Designing a nanobody against the copper chaperone CopZ

The target is CopZ from Bacillaceae, a small protein that ferries copper ions inside the cell. The site is an exposed strand together with the helices and loops beside it.

Target sequence: MKETLKVEGMTCSCCVGKVEKSINQLDGVSSIKIDVDHKEVQVSFNKETVSLGQIKEKIEEEGYKVI

Starting nanobody: QVQLVESGGGLVQPGGSLRLSCAASGFTFRVYAMGWYRQAPGKQRELVARFDSGGRTIYADSVKGRFTISGDNAKNTVYLQMNSLKPEDTAVYYCNAEEVDYGPRRLYYFYWGQGTQVTVSS

Folding the sequences together gives this model.
Amino acid sequence: MKETLKVEGMTCSCCVGKVEKSINQLDGVSSIKIDVDHKEVQVSFNKETVSLGQIKEKIEEEGYKVI
Amino acid sequence: QVQLVESGGGLVQPGGSLRLSCAASGFTFRVYAMGWYRQAPGKQRELVARFDSGGRTIYADSVKGRFTISGDNAKNTVYLQMNSLKPEDTAVYYCNAEEVDYGPRRLYYFYWGQGTQVTVSS
């Protein structure tokens, strides 16, 4: 399953590592694509293992806002 | 379409050795790094070893001196030689790649394979 999230608070390339690490803590994530300029994070994941809500929570725990 | 396929996992006794392989294909842009992560039941996925395009290697402290990451110059295959295995090394091991698109917008891509099970038990 592939979903694109709008993520406020990503202001520079340094945010890429933080966002990736927060999502990477979850089992079932197979790929991540990050576009800092458009504030988009696309995740591919196994919906039987992880939910979009869990991914959103991990990003928000790092201090970013998912719209 | 990027694909990462791990192989070489299995059941091994403590003190034994295994060699993991990762066959990678489908990259379009610059591969910045490749490596191995592992995840044991009930634990977060952790970095085991990482090899970047500048030739730098990083190992988790818990595997340093026992595991060796290597790859060929074409960067299509990465290996993890695991020696002196311990029960604490039991986990699913994932191949990982980091790719960057240097087009009009810089896009960062991170990929993980399906994983291969390594079990260290007597």

The nanobody's CDR3 loop runs along the target strand from Ser30 to Asp35, while its framework meets target Asn24, Gln25 and Asp27. Numbering is sequential along each chain and follows no antibody scheme. Every structure and outcome here is a computed view of the interface, not a laboratory measurement. Each variant is made from and compared with the working design, the best one so far.

1. Does F110P give CopZ a stronger partner than the starting design? Prediction: No, a far weaker one. Binder Phe110, in CDR3, rests against target Val16, Glu20 and Ile32 and shares a backbone hydrogen bond with Ile32. With proline, the nanobody cannot be placed reliably. Proline lacks both the aromatic ring and a backbone NH, so it probably disturbs packing and strand pairing together.

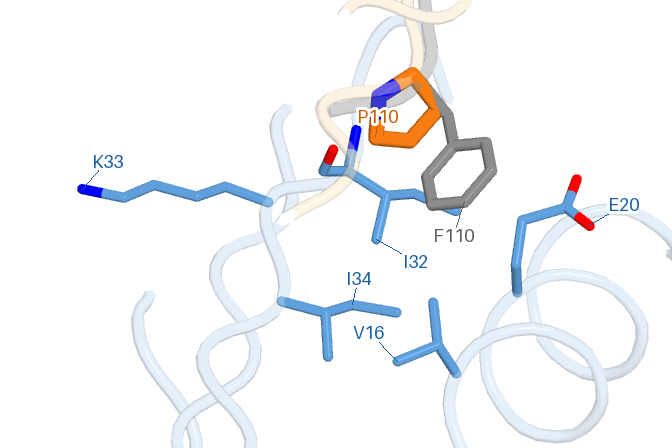
F110P is overlaid on the earlier pose near target Val16, Glu20 and Ile32, with the old side chain gray, the new one orange and target residues blue. In every panel, a dashed line is a polar contact in that particular model; the description keeps to bonds found in a majority of the models.

2. If L107V is made, does binding suffer? Prediction: No, it improves. Both leucine and valine at this CDR3 position lie against target Lys33 and Asp35, so the contacts do not explain the gain. Valine's preference for extended backbones may suit a segment that pairs with a strand. L107V joins the working design.

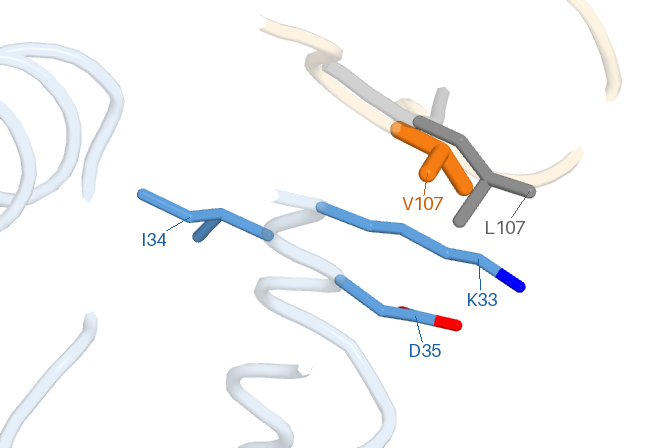
L107V is shown beside target Lys33, Ile34 and Asp35.

3. Is the Y102E variant's binding stronger or weaker? Prediction: Stronger. Neither residue at this CDR3 position keeps steady contact with CopZ, although binder Arg105 gains packing against target Asp35. The benefit may be indirect, perhaps through the shape of the loop. Y102E is carried forward.

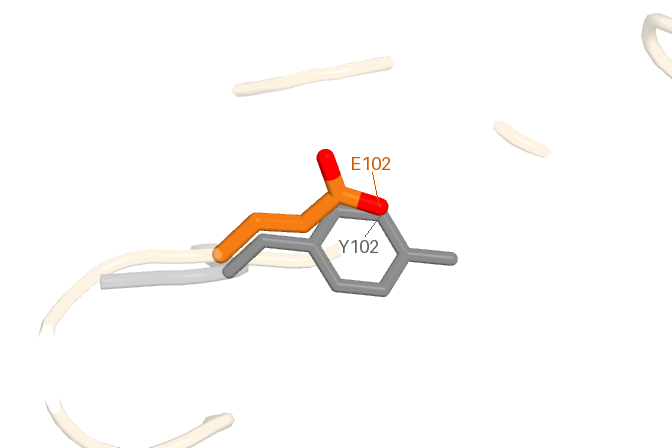
Y102E is shown with no target residue close enough to draw.

4. Does binding survive G103S intact? Prediction: No, it weakens. This CDR3 position has no lasting target contact before or after, yet a hydrogen bond that the working design makes from framework Tyr37 to target Asn24 disappears. Glycine may allow a loop conformation that serine disfavors. Gly103 stays.

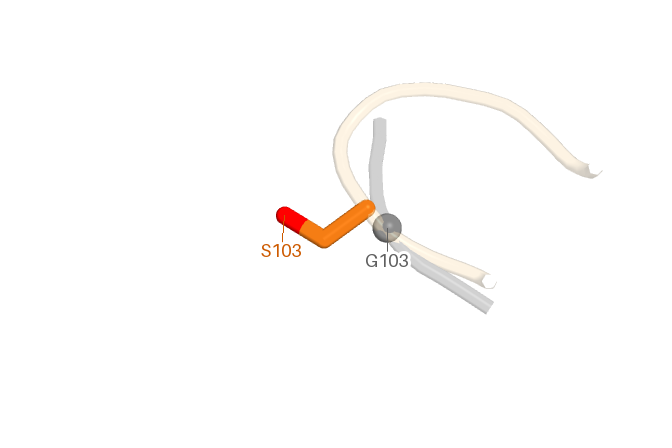
G103S appears without any target residue in drawing range.

5. Do Y109V and Y111S together give CopZ a stronger partner than the working design? Prediction: Yes, a stronger one. In CDR3, Val109 keeps the tyrosine's contact with target Lys33, while Ser111 only grazes target Ser30 and Ser31, where Tyr111 leaned on Ser31. Binder Arg106 gains a backbone hydrogen bond with target Val36. In the framework, Gln39 trades packing for a hydrogen bond to target Asp27, and Arg45 replaces Tyr37 in bonding to target Asn24 while losing its backbone bond with target Gln25. Smaller side chains may let the nanobody settle differently, but neither change can be credited alone. Both are kept.

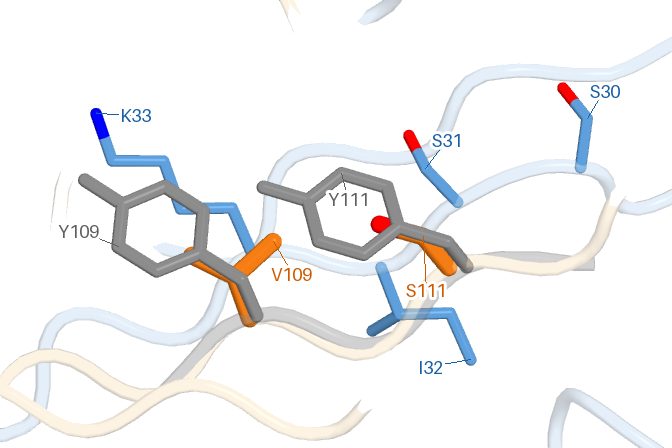
Y109V and Y111S are shown along target Ser30, Ser31, Ile32 and Lys33.

6. If A33E is made, does binding suffer? Prediction: Yes, severely. Binder position 33, in CDR1, makes no steady target contact as either residue, so the contacts offer no explanation. A larger, charged side chain might disturb the nanobody's own packing. The working design keeps Ala33.

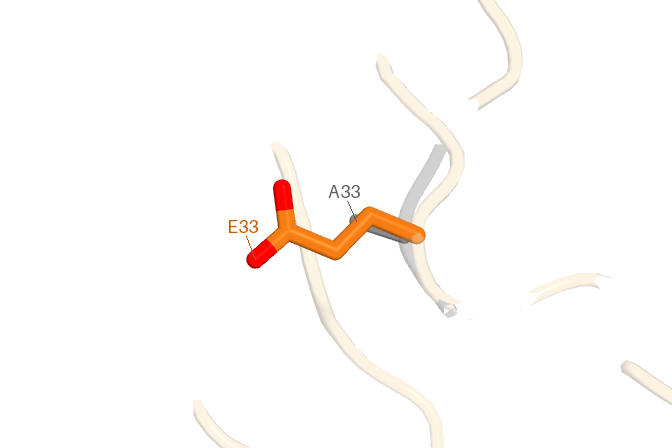
A33E is shown with no target residue near enough to include.

7. With R105Q and F110M, is binding stronger or weaker? Prediction: Much weaker. In the working design's CDR3, Arg105 forms a salt bridge with target Asp35 and touches target His38, while Phe110 covers target Val16, Glu20 and Ile32. The variant has no dependable bound arrangement. Losing the charge, the ring or both could be responsible, and neither change is kept.

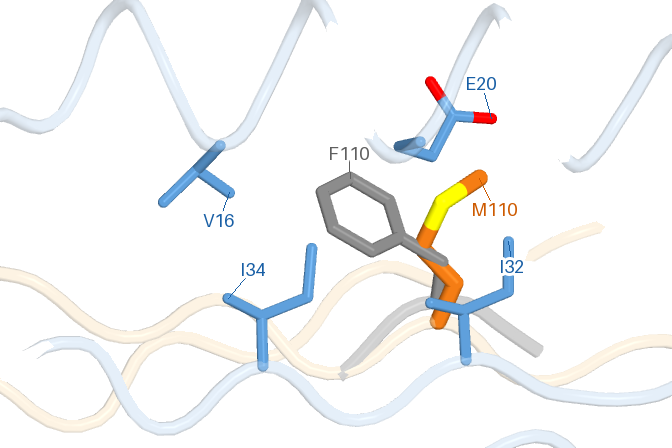
F110M is overlaid on the earlier pose beside target Val16, Glu20, Ile32 and Ile34.

8. Does binding survive R105P and F110V intact? Prediction: No, it weakens greatly. Binder Pro105 touches target Asp35, Asp37 and His38 but cannot form the salt bridge. Binder Val110 keeps contact with target Glu20 and the backbone bond with Ile32, but no longer packs against Val16 or Ile32. Framework hydrogen bonds to target Asp27 and Val29 also go, though binder Tyr108 gains contact with target Ser13. The effects of the changes cannot be separated, and both are dropped.

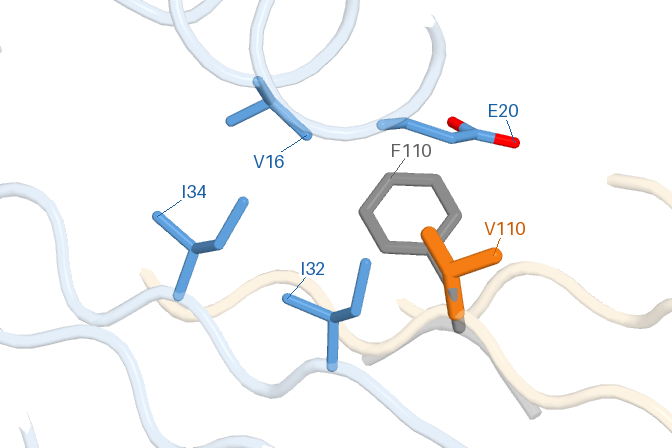
F110V is shown with target Val16, Glu20, Ile32 and Ile34.

9. Does F110Y give CopZ a stronger partner? Prediction: No, a far weaker one. Tyrosine retains phenylalanine's contacts with target Val16, Glu20 and Ile32, including the backbone bond, so local contacts do not account for the drop. Elsewhere, binder Arg45 loses its hydrogen bond to target Asn24. The added hydroxyl may be poorly accommodated in this partly nonpolar patch. Phe110 stays.

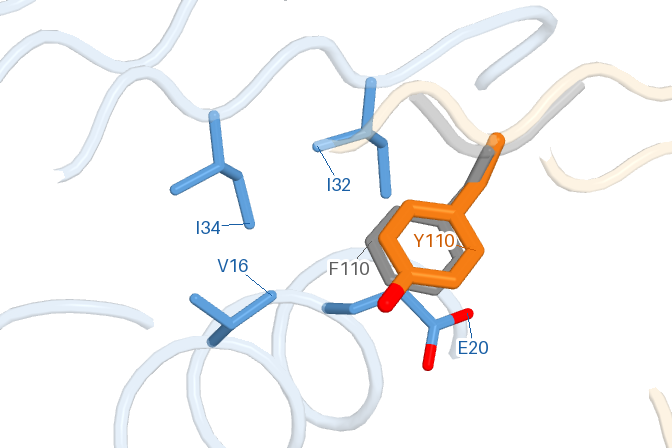
F110Y is shown against target Val16, Glu20, Ile32 and Ile34.

10. If R106H is made, does binding suffer? Prediction: Yes, greatly. Arg106, in CDR3, lies against target Val36, pairs with its backbone, and engages target Asp37 through a salt bridge and a backbone hydrogen bond. Histidine keeps the backbone pairing and still touches and hydrogen-bonds to Asp37, but loses the salt bridge and the Val36 packing. A shorter, mostly neutral side chain seems a poor substitute beside this acidic residue. The change is discarded.

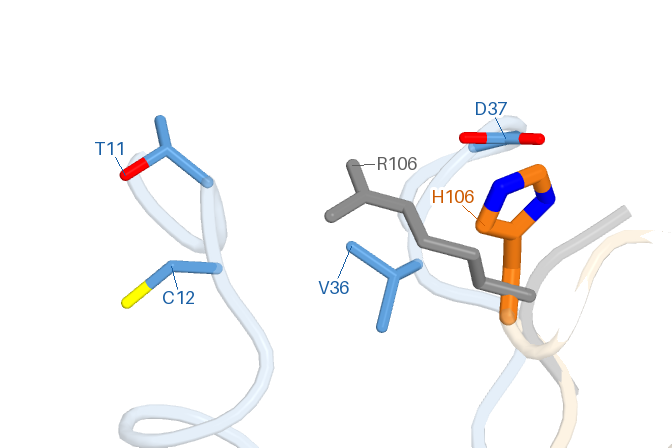
R106H is shown near target Thr11, Cys12, Val36 and Asp37.

11. Which word fits the F110S variant's binding, stronger or weaker? Prediction: Weaker, by a wide margin. Serine touches and hydrogen-bonds to target Glu20 and keeps the backbone bond with Ile32, but gives up the packing against Val16 and Ile32. Binder Trp112 gains a hydrogen bond to target Asn24, while binder Gln44 and Arg45 lose their hold on target Gln25, Asn24 and Val29. The new polar contacts apparently cannot replace buried nonpolar surface. Phe110 remains.

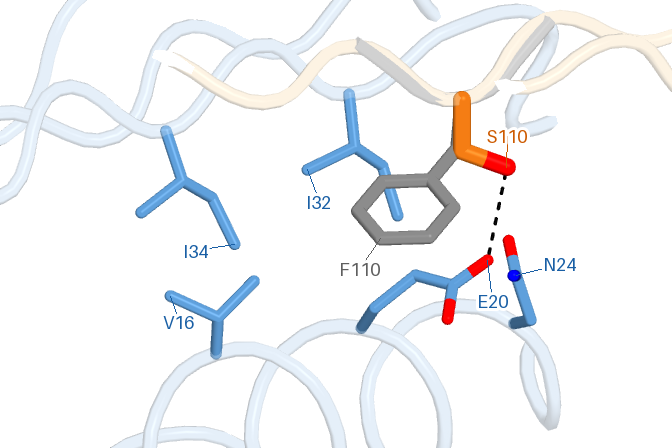
F110S is shown among target Val16, Glu20, Asn24, Ile32 and Ile34.

12. Does binding survive F110L intact? Prediction: No, it weakens sharply. Leucine retains contact with target Glu20 and the backbone bond with Ile32, yet it too fails to pack against Val16 and Ile32. Binder Gln39 loses its bond to target Asp27, and binder Trp112 its contact with target Asn24. Being hydrophobic seems insufficient here without the ring's reach and flat shape. The working design is unchanged.

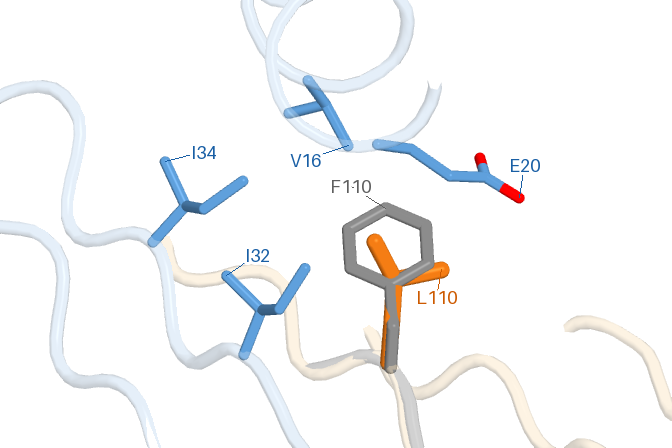
F110L is shown beside target Val16, Glu20, Ile32 and Ile34.

13. Does R106V make the nanobody a stronger partner for CopZ? Prediction: No, a much weaker one. Valine only skims the target from Ile34 to Asp37, without arginine's backbone bond to Val36 or its salt bridge to Asp37. Together with R106H, this suggests that the position needs length and positive charge. Arg106 is retained.

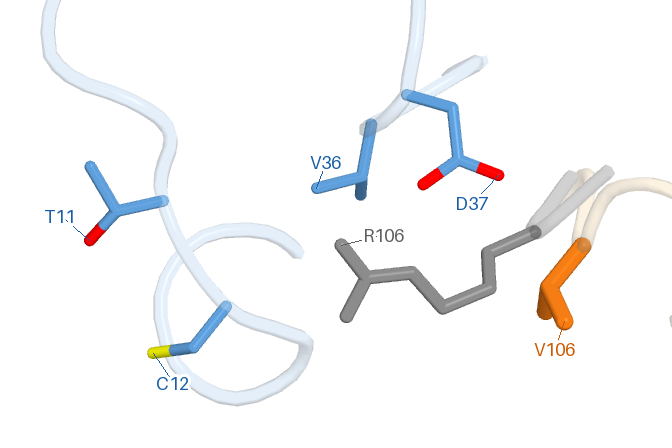
R106V is shown with target Thr11, Cys12, Val36 and Asp37.

14. If R106H and F110H are made together, does binding suffer? Prediction: Yes, heavily. Binder His106 again lacks the salt bridge to target Asp37. Binder His110 keeps contact with target Glu20 and the backbone bond with Ile32, but its smaller, polar ring loses the Val16 and Ile32 packing. Since R106H alone causes a large predicted loss, the share due to F110H is unknown. Neither is adopted.

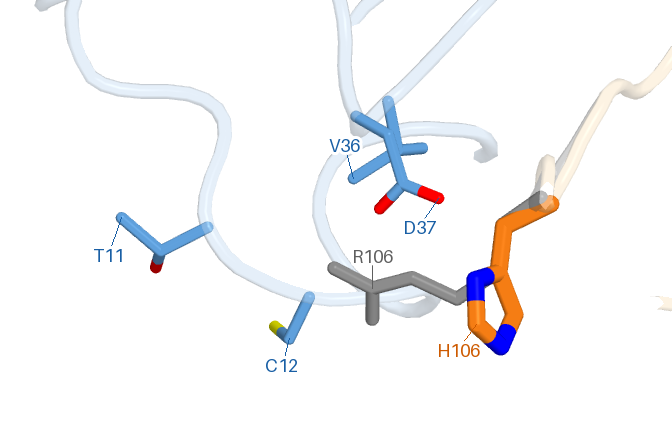
R106H is shown in this variant beside target Thr11, Cys12, Val36 and Asp37.

15. Is binding stronger or weaker with Y108H? Prediction: Far weaker. Tyr108, in CDR3, contacts target Val16 and Val36 and pairs with the backbone of target Ile34. Histidine keeps Val16 and the pairing but loses Val36. Binder Arg105 also loses its salt bridge to target Asp35 and its contact with His38, and binder Arg106 its backbone bond to target Asp37. The larger ring may both cover the valines and steady the neighboring loop. Tyr108 stays.

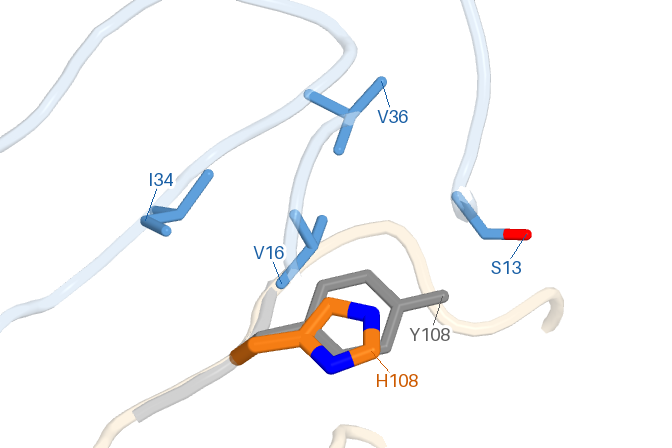
Y108H is shown with target Ser13, Val16, Ile34 and Val36.

16. Does binding survive P104L and F110R intact? Prediction: No, it falls steeply. In CDR3, Pro104 brushes target Asp37, whereas Leu104 makes no lasting contact. Binder Arg110 gains a salt bridge with target Glu20 and keeps the backbone bond with Ile32, but loses the Val16 and Ile32 packing. Binder Trp112 loses contact with target Glu20 and Ser31, and binder Arg45 its bond to target Val29. Charge probably cannot replace the ring, though removing the proline may also contribute. Both changes are set aside.

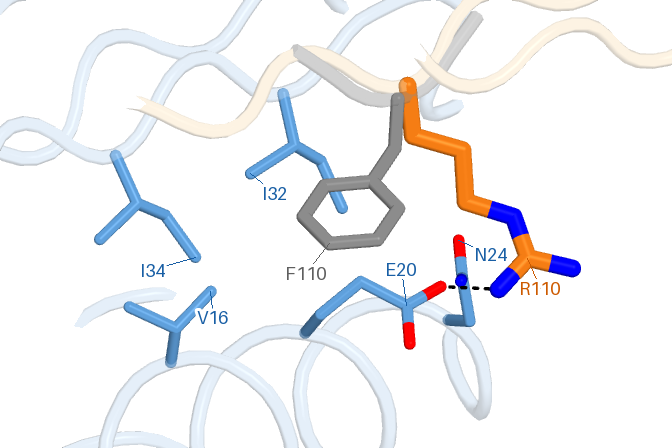
F110R is shown near target Val16, Glu20, Asn24, Ile32 and Ile34.

The best design overall carries Y102E, L107V, Y109V and Y111S. It is predicted to bind far better than the starting nanobody, and its interface is modelled with confidence.

Final nanobody: QVQLVESGGGLVQPGGSLRLSCAASGFTFRVYAMGWYRQAPGKQRELVARFDSGGRTIYADSVKGRFTISGDNAKNTVYLQMNSLKPEDTAVYYCNAEEVDEGPRRVYVFSWGQGTQVTVSS

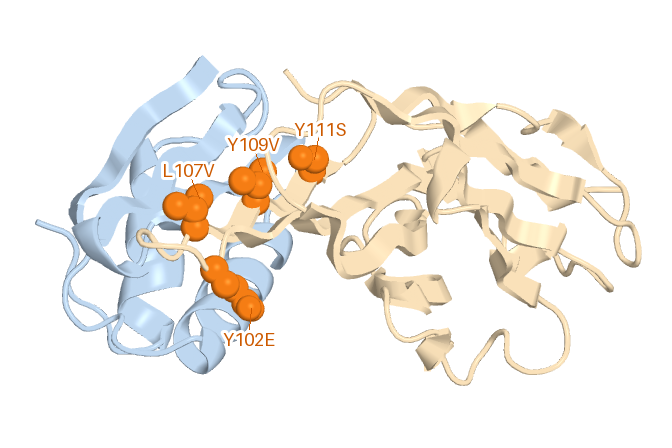
The whole final complex shows CopZ in pale blue and the nanobody in pale orange, with side chains that differ from the start as orange spheres.

The predictions favor a CDR3 that pairs with CopZ like an extra strand, with backbone bonds from binder Arg106, Tyr108, Phe110 and Trp112 to target Val36, Ile34, Ile32 and Ser30, respectively. They favor phenylalanine at 110 and tyrosine at 108 over the nonpolar patch around target Val16, and arginine at 106 beside target Asp37. Binder Arg105 pairs with target Asp35, though it is never changed alone. Framework Gln39, Gln44, Arg45 and Trp112 extend the interface around target Asn24 and Asp27, but replacements for them are untested.

Between the anchors, the predictions favor smaller side chains: valine at 107, and valine at 109 together with serine at 111. Away from direct contact, they prefer glutamate to tyrosine at binder position 102, glycine to serine at 103, and alanine to glutamate at 33. They argue against shortening Arg106, shrinking Tyr108 or replacing Phe110, even with a residue as similar as tyrosine.